Researcher: The target, a bacterial DUF2000 domain-containing protein, ends in an arginine, the only one in a binding site rich in lysines.

Its sequence is: MNEEKKCVMVIDENLPLGLIANTAAILGNTMGSHYPDLVGADVSDKEGNEHMGIISIPIPILKGNKDVLMDLINKLSDEKYKDIVVADFSDVAQSCNIYDEYIEKISKVNLGEMNYFGLALYGNKKLINKLTGSMGLLR

The starting minibinder is: MDKEALYRYYLKHMETHDEEYFEQIKKALSGDAAEKIIEEEGYDAFWDKVEEMAEEYEAKLAAAQ

Co-folded model of the target and the binder:
Amino acid sequence: MNEEKKCVMVIDENLPLGLIANTAAILGNTMGSHYPDLVGADVSDKEGNEHMGIISIPIPILKGNKDVLMDLINKLSDEKYKDIVVADFSDVAQSCNIYDEYIEKISKVNLGEMNYFGLALYGNKKLINKLTGSMGLLR
Amino acid sequence: MDKEALYRYYLKHMETHDEEYFEQIKKALSGDAAEKIIEEEGYDAFWDKVEEMAEEYEAKLAAAQ
């Protein structure tokens, strides 16, 4: 139990569907790039067709909102969560056309000044469940 | 309190995050006790207690092997 890791996403349920989907896609790409071992090997179907490997663990997408996401950000500053990997996507990031704009804009704001669209959390499963276990699936 | 049910539903909830298993965990803990913990101590304390019980049950199973 104590060595298992868990990955979840918490996404603002009030966003338009397209932005919810885009947020999950961005966070998933970020996690897969930083932790490529999460992606499984390519596979073959019954006819021998190759299919690209996909994520090898579940990633439940949980319903959040602006306040829930901010509360999570504040909780994650606690020393007991220091090893939890956090990726975020926010209005600051979404407002930028190129990455250099994002670099500049984010350098001028504090955590509390952003509107988070979603977070991806990855780490010890017990800590992840303590942070998120009361949240329901985004359906 | 049904310790085996609590353990089984805890594992299913950890895997899926399905709200159904969260409700079943509360029932297995004795619904009134679960709601009291949540109201008085918050969700963090609730999950701490559930995890402690699940770990105790798992250790009991391992010792019986």

How do they meet?

Modeller: The binder uses helices 1, 2 and 4 and the loop after helix 1. All structures and binding effects here are computed, not measured. Each design is built on and compared with the reference, the best so far.

Researcher: What about binder mutations H13L, Y43H and D44E? H13 hydrogen-bonds to target G133's backbone, Y43 rests on target S134, and D44 grazes target K130.

Modeller: The predicted effect is strongly positive, making this the reference. L13 only brushes G133, but H43 hydrogen-bonds to S134. E44 lies against target K75, Y81 and K130, with a salt bridge to K80 and a hydrogen bond to Y81. Its extra reach probably helps, though the mutations share the credit.

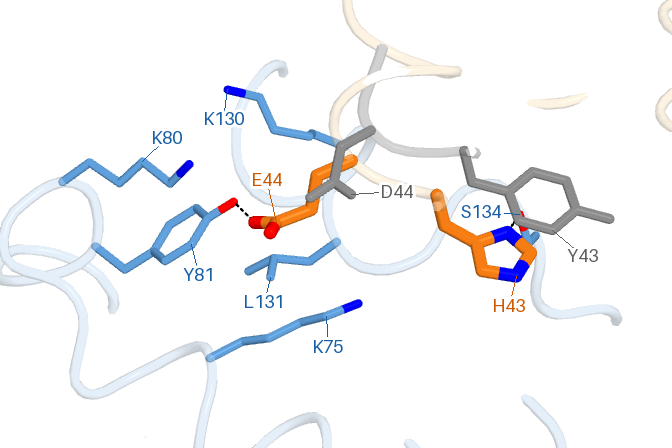
D44E and Y43H near target K80, Y81 and S134, with old side chains gray, new ones orange and target residues blue. Throughout, dashed lines are the polar contacts of just the one model drawn; the text counts only contacts that most of the models share.

Researcher: And T16S with E44R? Binder T16, in the loop, skims target L137, while E44 pairs with K80.

Modeller: They are expected to hurt badly. No reliable complex emerges, plausibly because arginine brings positive charge among three target lysines.

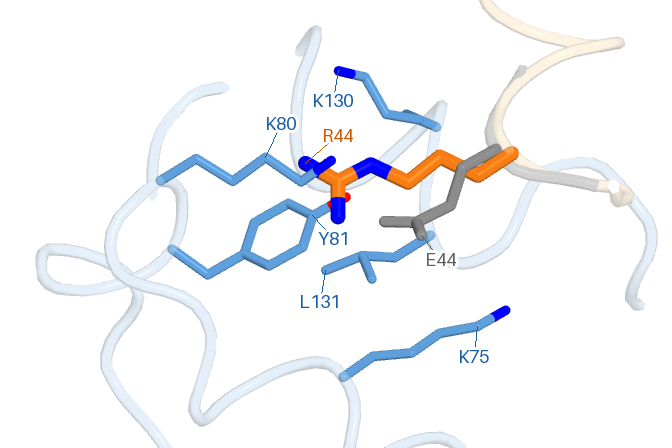
E44R laid onto the earlier pose, near target K75, K80 and K130.

Researcher: What if T16Y comes with K3L, in helix 1, where K3 has no lasting target contact?

Modeller: That is predicted to be beneficial, and both carry forward. L3 stays clear of the target and Y16 just reaches target P58. Neighbouring contacts shift, but none clearly explains the gain.

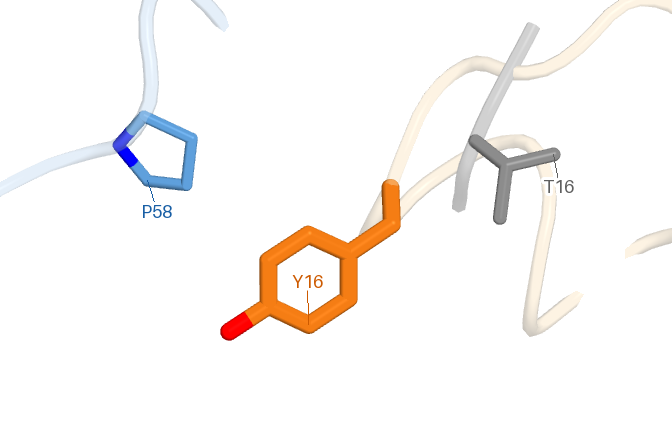
T16Y beside target P58.

Researcher: Next, M14Y and Y16L? Binder M14 lies against target K125, K126 and N129, and Y16 brushes P58.

Modeller: The predicted effect is sharply negative. The binder's placement becomes uncertain. A rigid ring may fit poorly where flexible methionine follows the lysine chains, though Y16L could also be responsible.

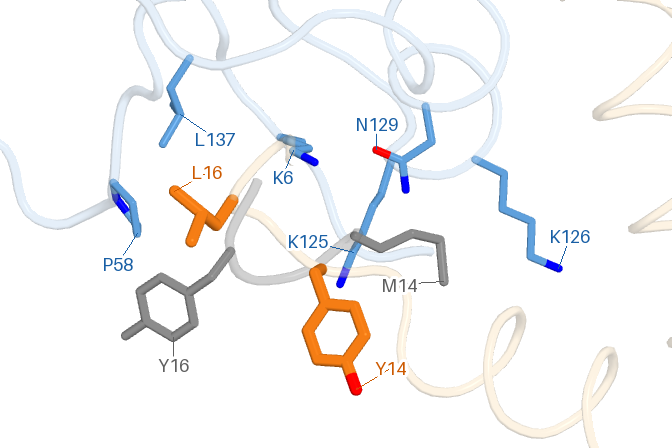
M14Y and Y16L with target P58, K125, K126 and N129.

Researcher: How about Y16I, again by P58, with E55V? Binder E55, in helix 4, forms a salt bridge with K126.

Modeller: Expect them to hurt considerably. The binder finds no dependable position. Valine cannot pair with lysine, and isoleucine's branching may constrain the loop.

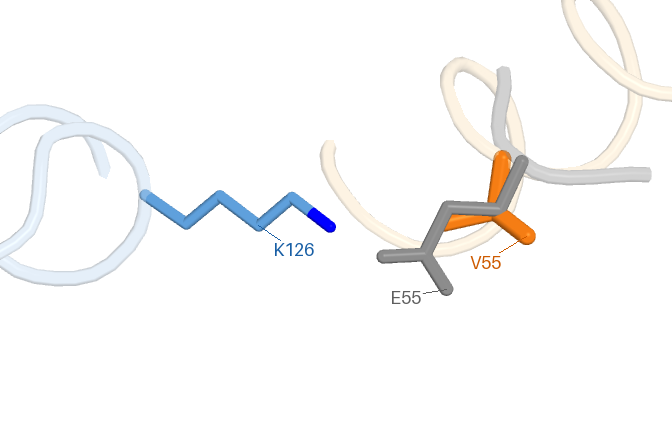
E55V laid onto the earlier pose, beside target K126.

Researcher: Consider H17N, E19P and H43E. Binder H17 nestles against target P60, L62, T132 and G133, hydrogen-bonding to K6 and the T132 and M135 backbones. E19, in helix 2, contacts target G136, L137's backbone and R139. H43 bonds to S134.

Modeller: The combination is predicted to be highly deleterious. No convincing arrangement appears. Proline removes the charge facing R139, but any of the three could contribute.

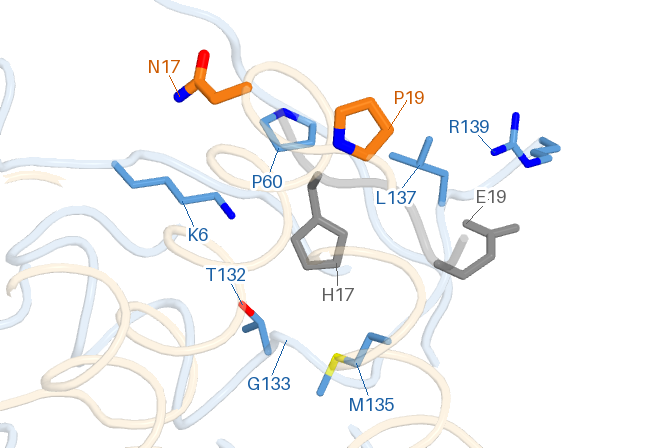
H17N and E19P laid onto the earlier pose, near target K6, T132 and R139.

Researcher: And H17Q with E19D, replacing that same histidine and the glutamate paired with R139?

Modeller: The predicted effect is very negative. Yet Q17 keeps the hydrogen bonds and D19 keeps all of E19's contacts. Packing against T132 and G133 disappears, as does binder D18's salt bridge to R139, so ring shape and acid length may matter.

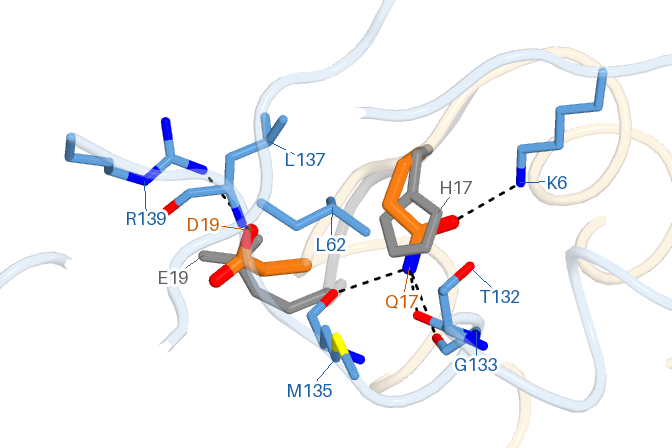
H17Q and E19D with target K6, T132, G133 and R139.

Researcher: What of E19S, F22I and E51K? Binder E19 pairs with R139, F22 in helix 2 covers S134, and E51 in helix 4 leans on K126.

Modeller: They are expected to hurt greatly. The complex is poorly defined. Removing two acids and adding a lysine probably suits this positive surface badly.

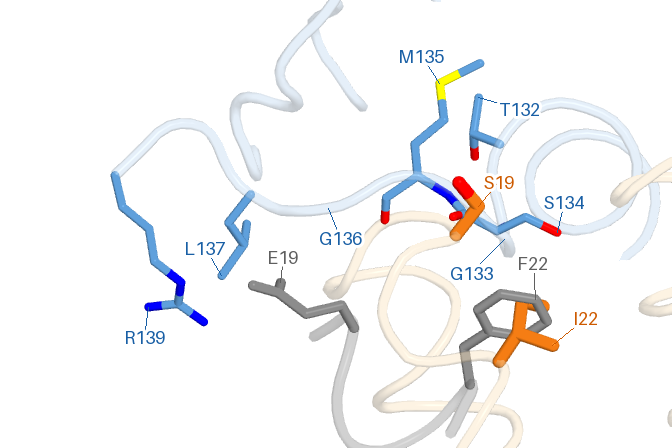
E19S and F22I laid onto the earlier pose, near target S134, L137 and R139.

Researcher: Then Y16F, D48G and E51D? Y16 skims P58, D48 in helix 4 pairs with K130, and E51 touches K126.

Modeller: A strongly deleterious result is predicted. No trustworthy pose forms. Glycine gives up a salt bridge and may loosen the helix, although it isn't tested alone.

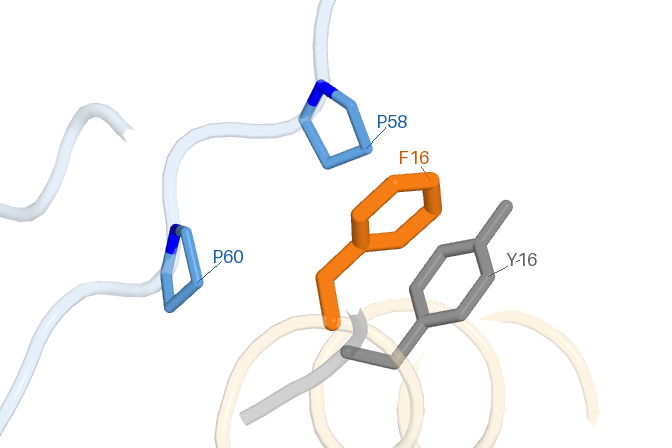
Y16F near target P58 and P60.

Researcher: Suppose E51D comes with E55D. E51 rests against K126, and E55 forms a salt bridge with it.

Modeller: This is expected to help, and it becomes the reference. Both aspartates preserve those contacts, while binder M14 and Y16 gain backbone hydrogen bonds to target K125 and K6. Shorter acids may let the binder settle differently. E51D thus seems an unlikely sole cause of the previous setback.

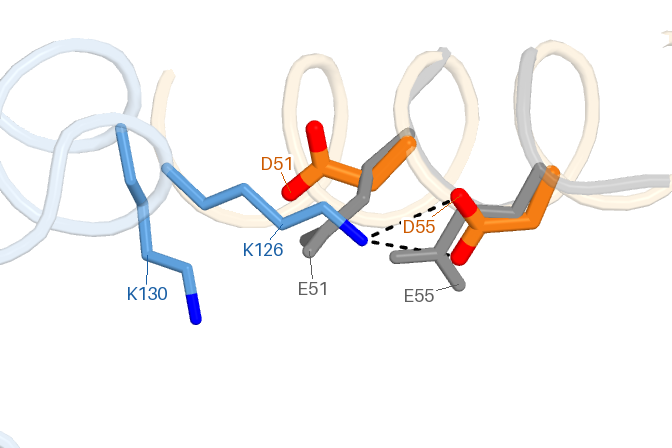
E51D and E55D near target K126 and K130.

Researcher: What about L13V and E19R? L13's backbone bonds to K6 and N129, and E19 holds G136, L137 and R139.

Modeller: The predicted effect is heavily negative. V13 keeps leucine's contacts, whereas R19 trades all of glutamate's for one hydrogen bond to S134's backbone. Charge reversal beside R139 is the likelier cause.

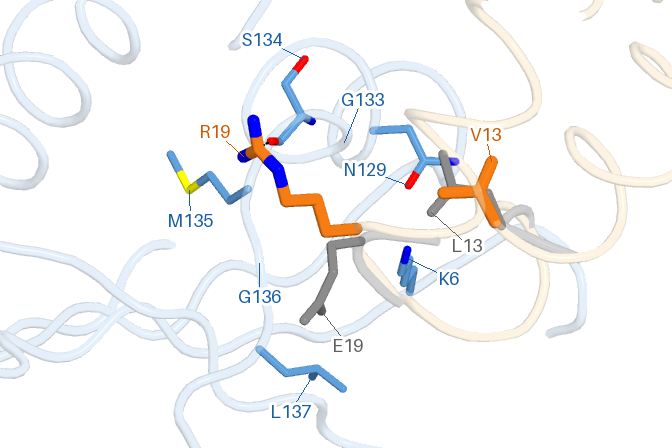
L13V and E19R with target K6, N129, S134 and L137.

Researcher: And Y10H with E15M, both in helix 1? Y10 grazes K126, and E15 forms a salt bridge with K125.

Modeller: They are predicted to be markedly deleterious. The binding arrangement is unresolved, perhaps because methionine offers K125 no charge.

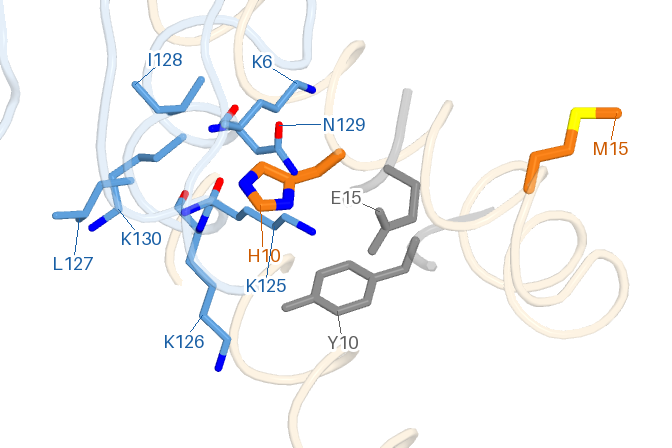
E15M and Y10H laid onto the earlier pose, near target K125 and K126.

Researcher: How do E15L and D48V fare? The original acids pair with K125 and K130, respectively.

Modeller: Both together are expected to hurt severely. No binding mode stands out. Hydrophobic side chains presumably cannot replace two salt bridges.

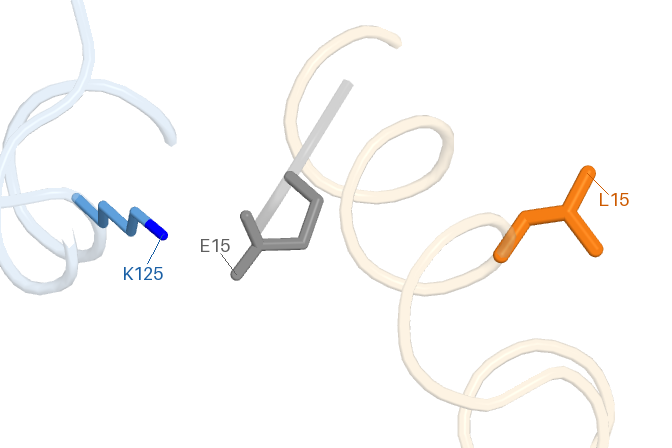
E15L laid onto the earlier pose, beside target K125.

Researcher: What about the amides, E15Q and D18N? E15 pairs with K125, and D18, in the loop, with R139.

Modeller: The predicted effect is negative, and large. Q15 merely brushes P58, N18 skims L137 and R139, and H17 loses hold of T132. With both salt bridges gone, similar shape apparently cannot substitute for charge.

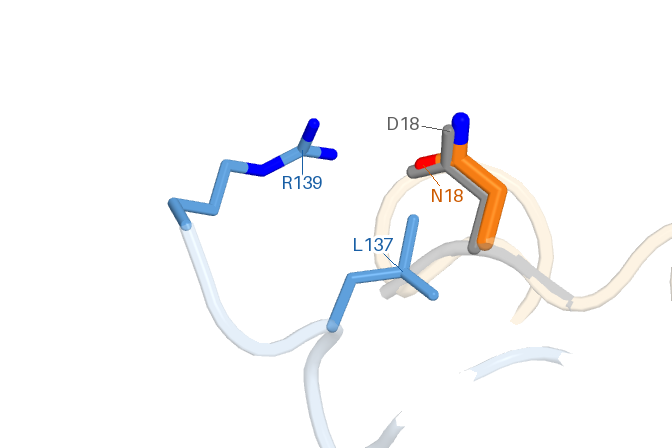
D18N near target L137 and R139.

Researcher: Now H17N, E44D and D51E? H17 sits among K6, P60, L62 and T132 to M135. E44 spans K75, K80, Y81 and K130, and D51 touches K126.

Modeller: That set is predicted to be very deleterious. E51 gains a salt bridge to K126, but N17 loses G133 and M135, and D44 has only a salt bridge to K75. The smaller residues probably cover too little of their sites.

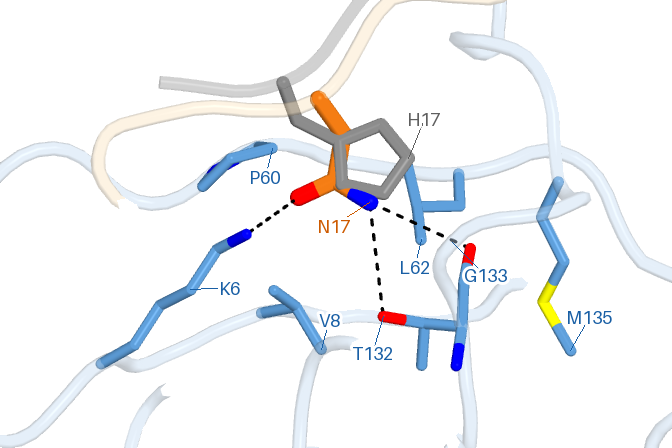
H17N with target K6, P60, L62, T132 and M135.

Researcher: And M14Q with E44D? M14 lies along K125 and K126, bonding to K125 through its backbone, while E44 bonds to K80 and Y81.

Modeller: The pair is expected to hurt substantially. Q14 retains only packing against K125, and D44 scarcely reaches K75, K80 and K130. Aspartate again looks too short, though glutamine may share the blame.

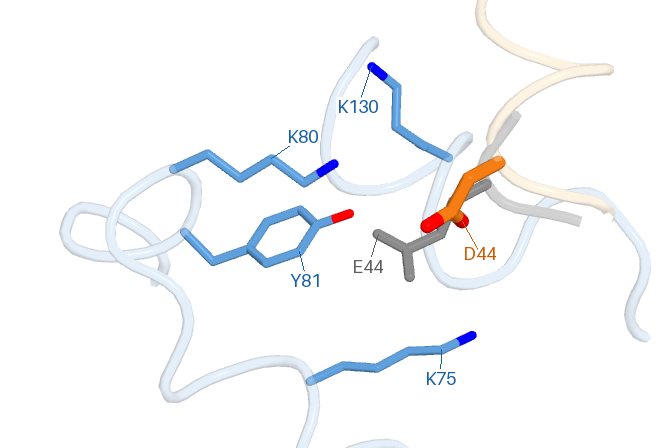
E44D near target K75, K80, Y81 and K130.

Researcher: Which design is best overall?

Modeller: The one carrying K3L, H13L, T16Y, Y43H, D44E, E51D and E55D. It is predicted to be far better than the start, with a confidently modelled interface.

Its sequence is: MDLEALYRYYLKLMEYHDEEYFEQIKKALSGDAAEKIIEEEGHEAFWDKVDEMADEYEAKLAAAQ

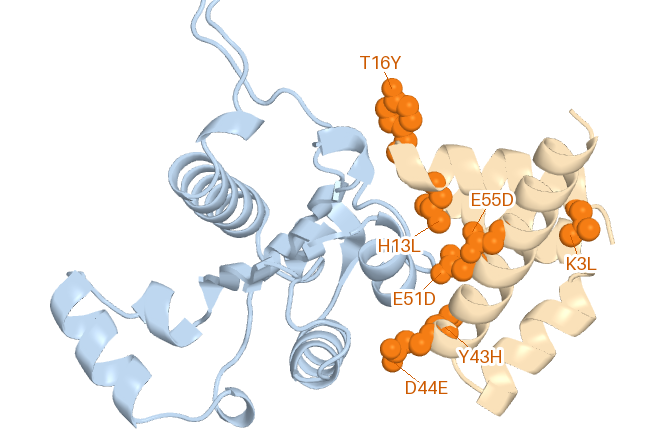
The final complex, with the target pale blue, the binder pale orange and side chains that differ from the start as orange spheres.

Researcher: What does this target want from a binder?

Modeller: The predictions favor acids facing its positive charges: binder E15 for target K125, D18 and E19 for R139, D48 for K130, and D51 and D55 for K126. Length seems to matter too, with glutamate preferred at 44, where it reaches K80 and Y81, and aspartate at 51 and 55.

They also favor histidine at binder position 17, against target P60, L62 and T132, flexible M14 along K125 and K126, and Y16 beside P58. The binder's F22, H43 and W47 rings surround target S134. Since mutations come in groups, these individual preferences are inferences. The predictions argue against neutralizing or reversing the acids, shortening E44, or replacing H17 with an amide.